Student: What stands out at this site on the target, a DUF2630 family protein from Actinomycetota?

Tutor: A tryptophan, the only one in a helical surface rich in arginine and glutamate.

Student: The target sequence is MTVTQIHEEIEQTSERRTKLWNSLSHGYDPRVAAELKRLSDRLDQLWDEERTLKAALRFGDRDQIVARARVEERLERAA

The starting minibinder is SRPEEAGLELAIKVSSEEELLEVEESIFKAAEKMYRDGIISEEEEDEIYEMLDDLIYSFYRFPELRQ

Backbone model:
């Protein structure tokens, strides 16, 4: 999943959780409560996936920046 | 803060690769947490990452500026 796709799923899952949470105002329903737990667990998972993906993208970007800076520094020394 | 000065001031204050990695990790974690907590937008988070890119670039590009 891309960061954009993860954010879209977080938004959709959060919205569904809010709607279900509001439905409990009509009376306790153990099936709704179980689904709320499932959606909360899913949101935790999605935030963890985003953090992992952002860290991986950041690591790749760093290596490219370092390589470019070192090449440019060496070229300046040679001139 | 002083956004136009932040990248340069950080670059001249970081004296070793170990210190650079510590600063990078600290800023990355803080920015991601601020985004998760709704304190900053995705766009503001990206601006912080751009500042980190400038810091990394400056550290390796201009070694003569380190103390």
């Amino acid at each position: 999943m891309t960061v954009t796709q993860i954010h879209e799923e977080i938004e959709q899952t959060s919205e569904r959780r809010t709607k279900l949470w509001n439905s409990l105002s009509h009376g306790y329903d153990p099936r709704v409560a179980a689904e709320l737990k499932r959606l909360s667990d899913r949101l935790d998972q999605l935030w963890d996936e985003e953090r992992t993906l952002k860290a991986a993208l950041r690591f790749g970007d760093r290596d490219q920046i370092v390589a470019r800076a070192r090449v440019e520094e060496r070229l300046e020394r040679a001139a | 803060s002083r956004p136009e000065e932040a990248g340069l001031e950080l670059a001249i204050k970081v004296s070793s690769e170990e210190e650079l990695l510590e600063v990078e990790e600290s800023i990355f974690k803080a920015a991601e947490k601020m985004y998760r907590d709704g304190i900053i937008s995705e766009e503001e988070e990206d601006e912080i990452y751009e500042m980190l890119d400038d810091l990394i670039y400056s550290f390796y590009r201009f070694p003569e500026l380190r103390q």

Tutor: The structures are models, so every effect on binding is a prediction. Each mutant is compared with the parent, the best design so far.

Student: Should I expect F28Y with P63F to leave binding intact, or change it?

Tutor: Change it, for the worse. The binder's Phe28 lies against target Lys54, Ala55 and Arg58, and its loop residue Pro63 against Glu73. The mutant has no reliable pose, and either replacement could be responsible.

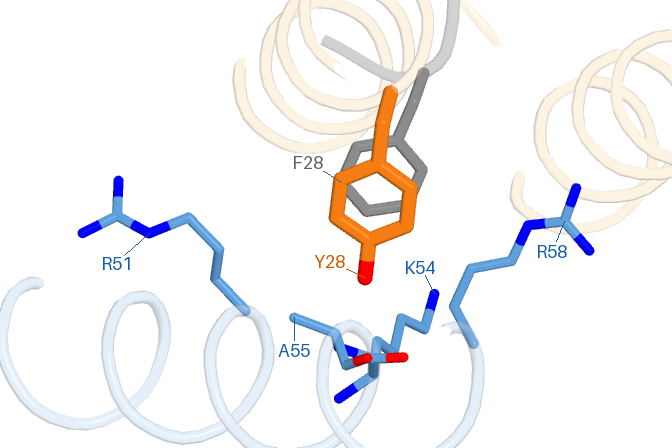
F28Y near target Arg51, Lys54, Ala55 and Arg58, with the old side chain gray, the new orange and target residues blue. Here and below, any dashes link polar atoms that lie close in one sampled model; the text counts only contacts that most of the models share.

Student: Is the I56V mutant predicted to bind worse than the parent?

Tutor: No, about equally. On the binder's third helix, valine keeps isoleucine's contacts with target Arg62 and Ile65, so the extra carbon seems dispensable. The parent stays.

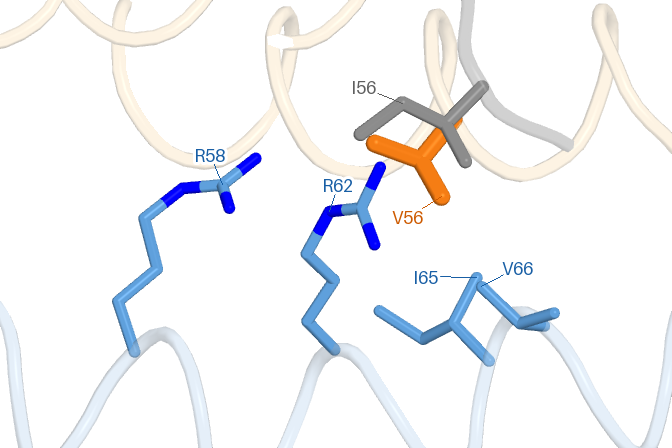
I56V beside target Arg58, Arg62, Ile65 and Val66.

Student: Where does E24T land relative to the parent?

Tutor: Below it in predicted binding. Glu24, on the binder's second helix, forms a salt bridge with target Arg62. Threonine, short and neutral, makes no lasting contact.

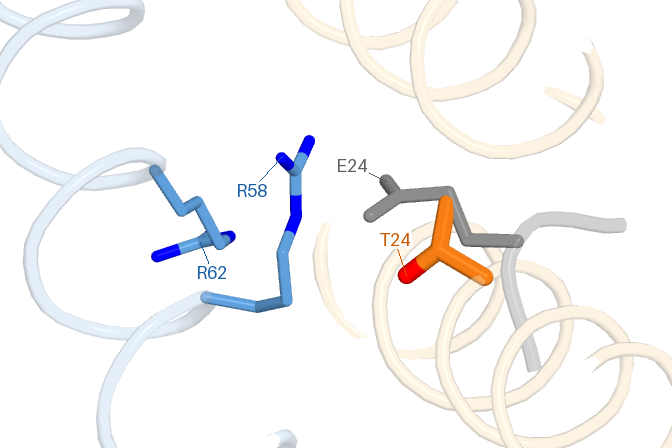
E24T with target Arg58 and Arg62.

Student: Should I expect Y35M to change binding?

Tutor: No, it stays about the same. Binder Tyr35 rests on target His7 and that tryptophan, Trp47, while methionine only grazes Glu50 and Lys54. The contacts don't explain why this costs so little.

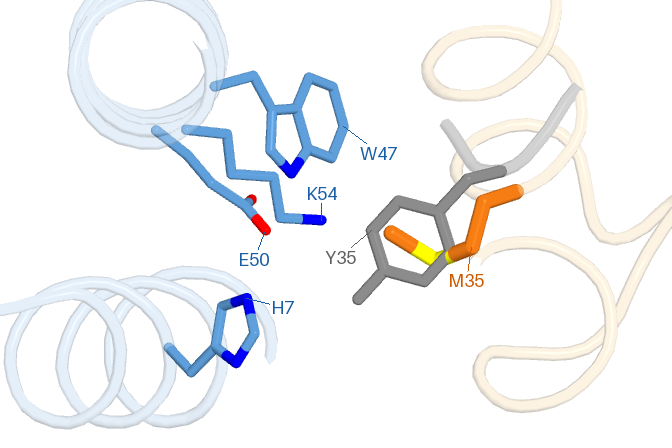
Y35M among target His7, Trp47, Glu50 and Lys54.

Student: Does E42Y bind worse in the model?

Tutor: No, it is roughly equivalent. Binder Glu42 hardly reaches target His7. Tyrosine settles against His7 and Lys54, but the added contact brings no clear benefit.

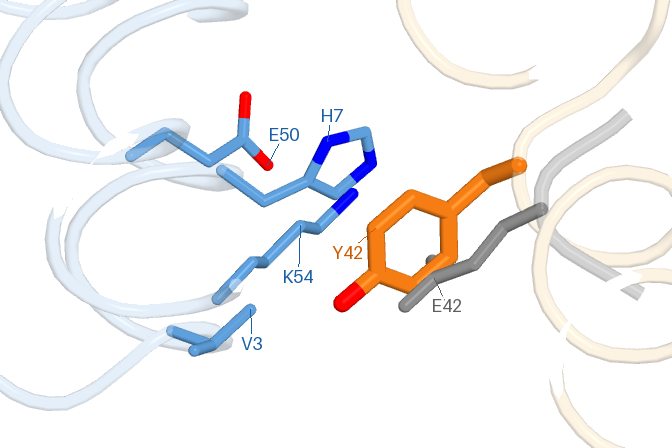
E42Y near target Val3, His7, Glu50 and Lys54.

Student: Where do the predictions put L52M with Y60H?

Tutor: On par. Methionine takes over leucine's contact with target Arg58, and histidine takes over tyrosine's with Val66 and Arg70, which may explain the tolerance. The starting design remains the parent.

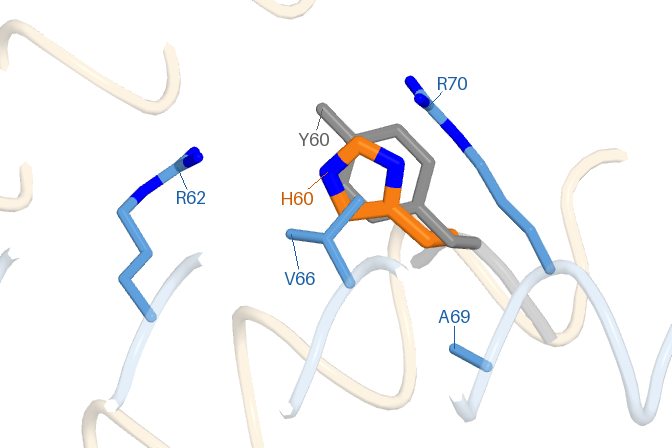
Y60H beside target Arg62, Val66, Ala69 and Arg70.

Student: Should I expect I56F with R61Y to leave binding intact?

Tutor: No, expect it to be far worse, with no dependable pose. Binder Arg61 lies along target Glu72, Glu73 and Glu76, pairing with the last. Tyrosine gives up that charge, and phenylalanine might crowd Arg62 and Ile65, but the effects can't be separated.

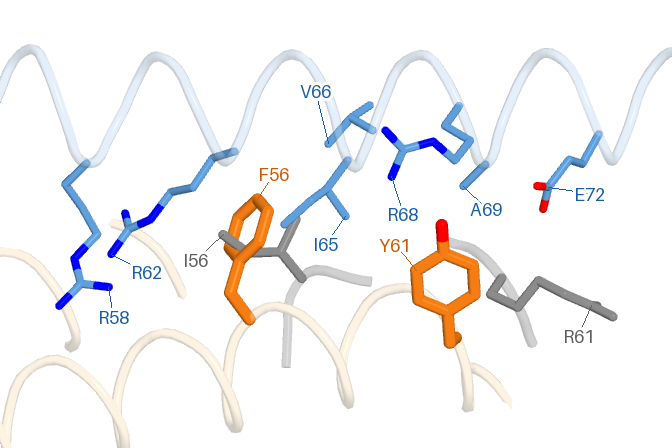
R61Y and I56F with target Arg58, Arg62, Ile65, Val66, Arg68, Ala69 and Glu72.

Student: Is Y49D a worse binder by prediction?

Tutor: No, it is better, and becomes the parent. Tyr49, on the binder's third helix, only brushes target Arg58, whereas aspartate forms a salt bridge with Lys54. Binder Glu24 also pairs with Arg58, while packing less on Arg62. An acid probably suits this positive patch.

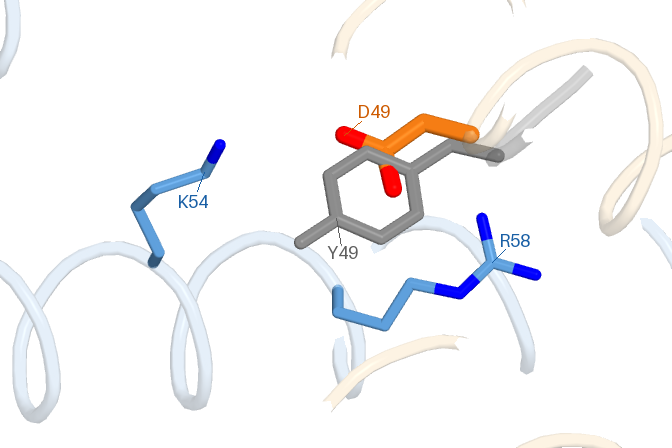
Y49D with target Lys54 and Arg58.

Student: Where does E17Q land?

Tutor: Far below the parent in the predictions, without a trustworthy pose. Binder Glu17 forms a salt bridge with target Arg70. Glutamine is similar in size but neutral, which suggests the charge matters.

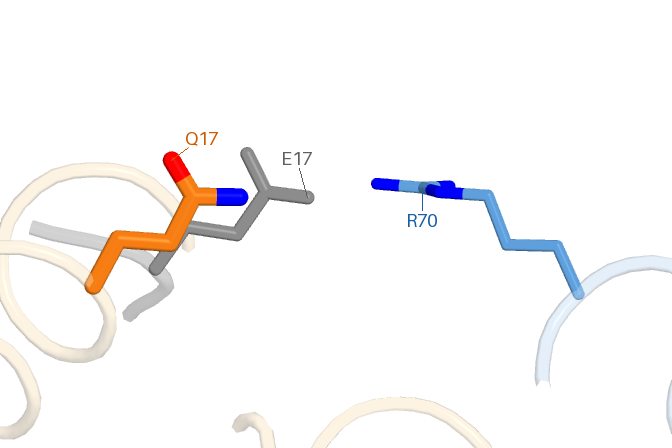
E17Q facing target Arg70.

Student: Should I expect I56V to change binding now that the parent carries Asp49?

Tutor: Yes, for the better, and it is carried forward. Valine still touches target Arg62 and Ile65, while binder Glu24 regains its packing on Arg62 and Tyr57 reaches Ile65. The smaller side chain may let its neighbors settle, though the earlier tie shows that any benefit depends on context.

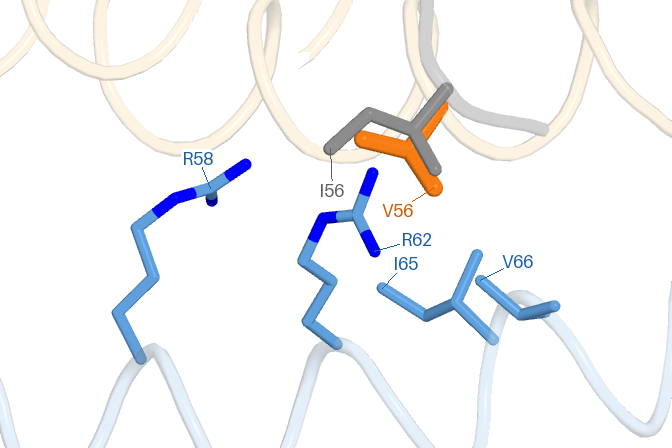
I56V amid target Arg58, Arg62, Ile65 and Val66.

Student: Is L52F predicted to bind worse than this parent?

Tutor: Yes, far worse. Binder Leu52 nestles against target Arg58, which phenylalanine scarcely touches. Binder Phe28 also loses target Ala55, and binder Arg36 its salt bridge to Asp44. The rigid ring may fit poorly where leucine and methionine are accommodated.

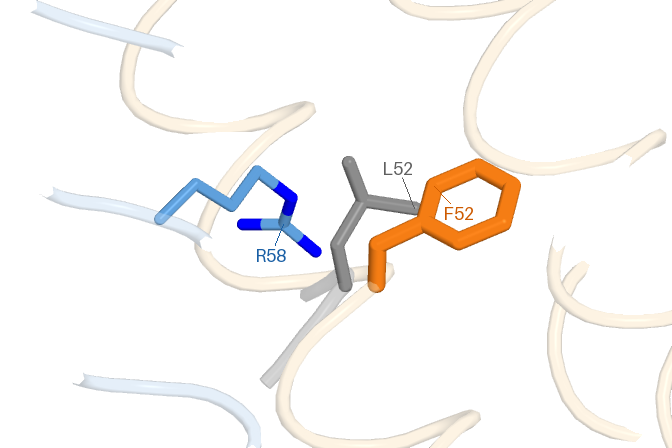
L52F next to target Arg58.

Student: Where does R36E fall?

Tutor: Far below the parent, with no convincing predicted pose. Binder Arg36 pairs with target Asp44 and lies on Trp47, although near the like-charged Arg51. Reversing its charge probably repels Asp44 and sacrifices arginine's affinity for an aromatic ring.

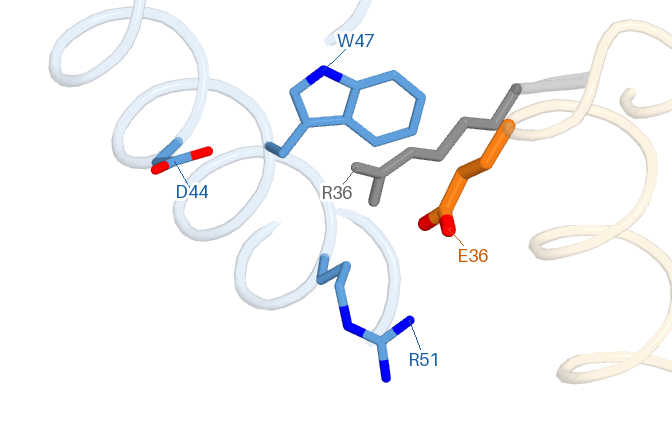
R36E with target Asp44, Trp47 and Arg51.

Student: Should I expect P63K to leave binding intact?

Tutor: No, expect it to weaken. Lysine might seem suited to target Glu73, but it makes no stable contact where proline did. Binder Arg61 pairs with Glu73 instead, and the Arg36 bridge to target Asp44 disappears. Proline's rigidity may hold the loop in place.

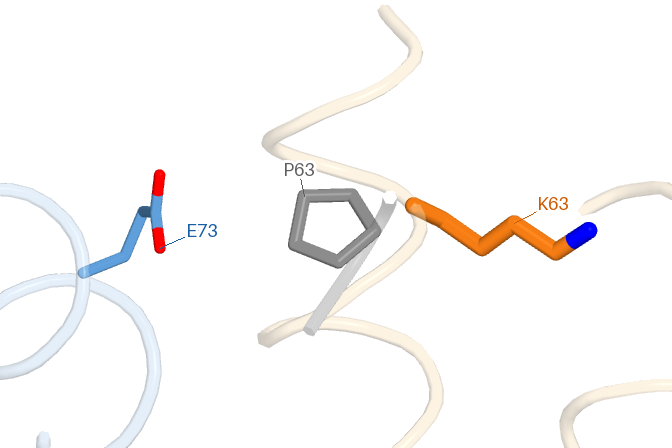
P63K beside target Glu73.

Student: Does E32F with D53N bind worse in the model?

Tutor: No, better, and both replacements enter the parent. Binder Glu32 touches target Arg51 but sits near the like-charged Glu50. Phenylalanine removes that repulsion and spreads over Trp47, Glu50, Arg51 and Lys54. Binder Asn53 trades aspartate's salt bridge to Arg58 for a hydrogen bond, still touching Ile65. Binder Tyr35 gains a hydrogen bond to Glu50, and Glu42 a salt bridge to Lys54. This mutant alone can't divide the credit.

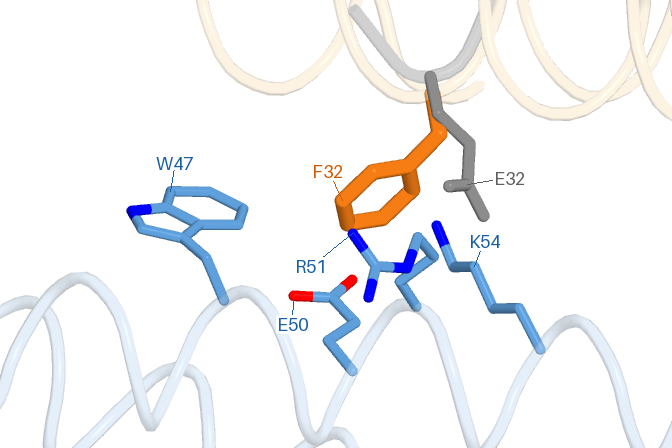
E32F against target Trp47, Glu50, Arg51 and Lys54.

Student: Where do the predictions place Y57R?

Tutor: Far below the parent. Binder Tyr57 covers target Arg68, Ala69 and Glu72, and hydrogen-bonds to Glu72. Arginine merely skims Ile65, perhaps repelled by Arg68, and binder Arg61 loses its packing along the target's glutamates.

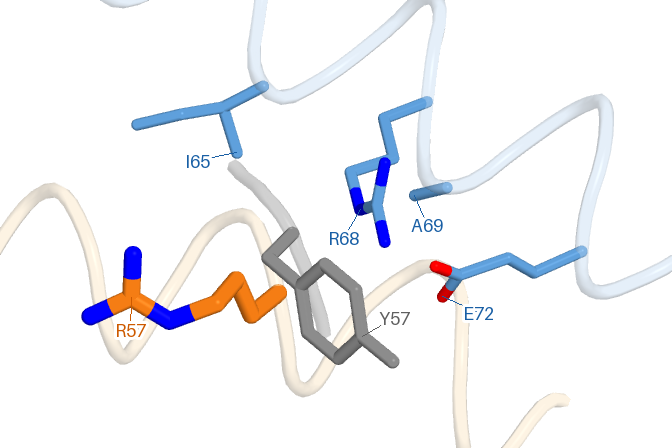
Y57R near target Ile65, Arg68, Ala69 and Glu72.

Student: Should I expect F32I to change binding?

Tutor: Yes, for the worse. Isoleucine keeps only target Arg51 among phenylalanine's partners, and the new bonds from binder Tyr35 and Glu42 vanish. The broad ring seems to supply something that being hydrophobic alone doesn't.

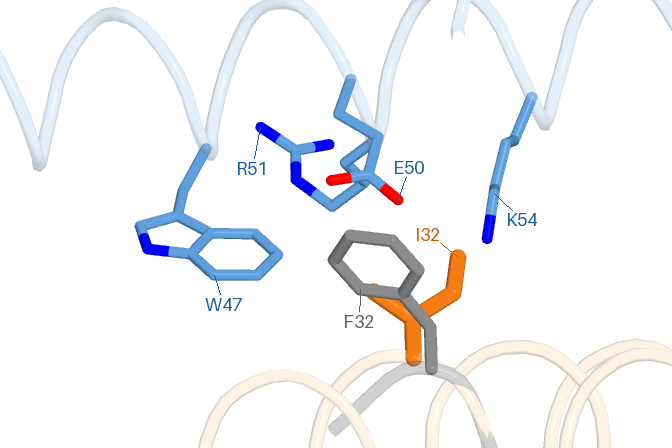
F32I with target Trp47, Glu50, Arg51 and Lys54.

Student: Is F28W with L52F predicted to bind worse?

Tutor: Yes, it is worse. Tryptophan adds target Arg51 to Phe28's contacts, but Phe52 again hardly meets Arg58. Binder Phe32 loses Trp47, and Asn53 its hydrogen bond. L52F already fares badly alone, so tryptophan's own effect is unclear.

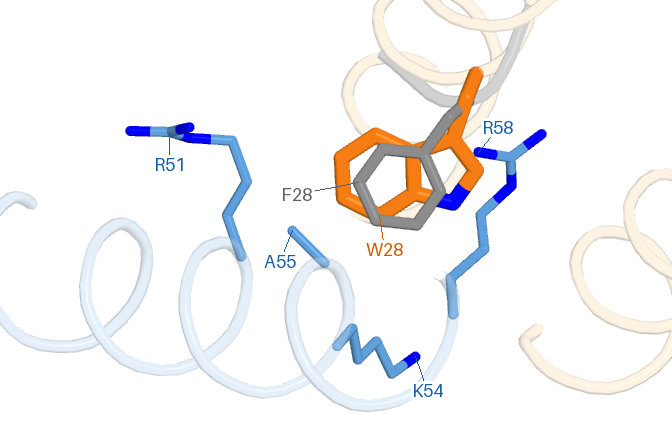
F28W beside target Arg51, Lys54, Ala55 and Arg58.

Student: Where does E42D land?

Tutor: On par in predicted binding, so the parent stays. Binder Glu42 bridges to target Lys54 while near the like-charged Glu50. The shorter aspartate barely reaches Lys54, and giving up both attraction and repulsion may even out.

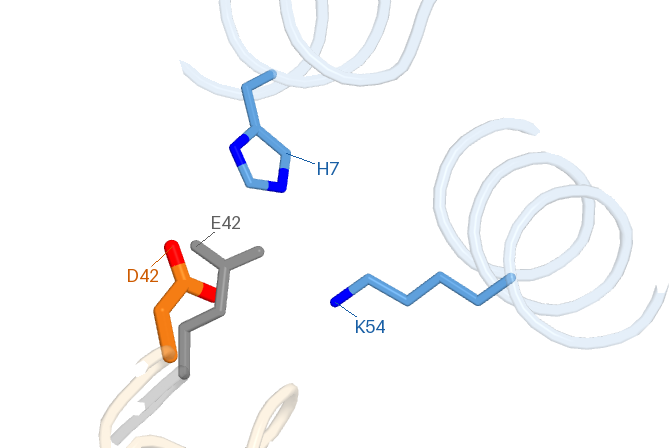
E42D near target His7 and Lys54.

Student: Which design is best overall?

Tutor: The one carrying E32F, Y49D, D53N and I56V, predicted to bind far better than the start, with a confidently modeled interface. In it, Asp49 pairs with target Arg58. Its sequence is SRPEEAGLELAIKVSSEEELLEVEESIFKAAFKMYRDGIISEEEEDEIDEMLNDLVYSFYRFPELRQ

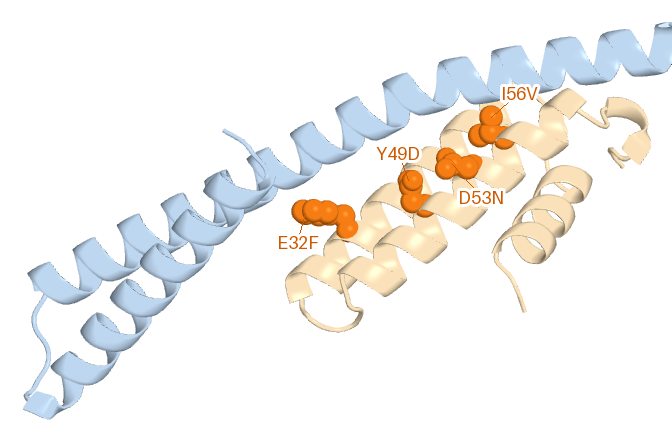
The final complex, with the target pale blue, the binder pale orange and side chains that differ from the start as orange spheres.

Student: What does this target want from a binder?

Tutor: The predictions favor acids at binder positions 17, 24 and 49, facing target Arg70, Arg62 and the Lys54–Arg58 patch, and arginine at 36, by Asp44 and Trp47. They favor phenylalanine at 32, across Trp47 and its neighbors, and tyrosine at 57, over Arg68, Ala69 and Glu72. Leucine suits 52, valine 56 and proline 63. Binder Phe28 and Arg61 look worth keeping, though neither is replaced alone, and positions 35 and 42 appear more forgiving. The models argue against neutralizing 17 or 24, reversing the charge at 36, putting phenylalanine at 52, or trading away the rings at 32 and 57.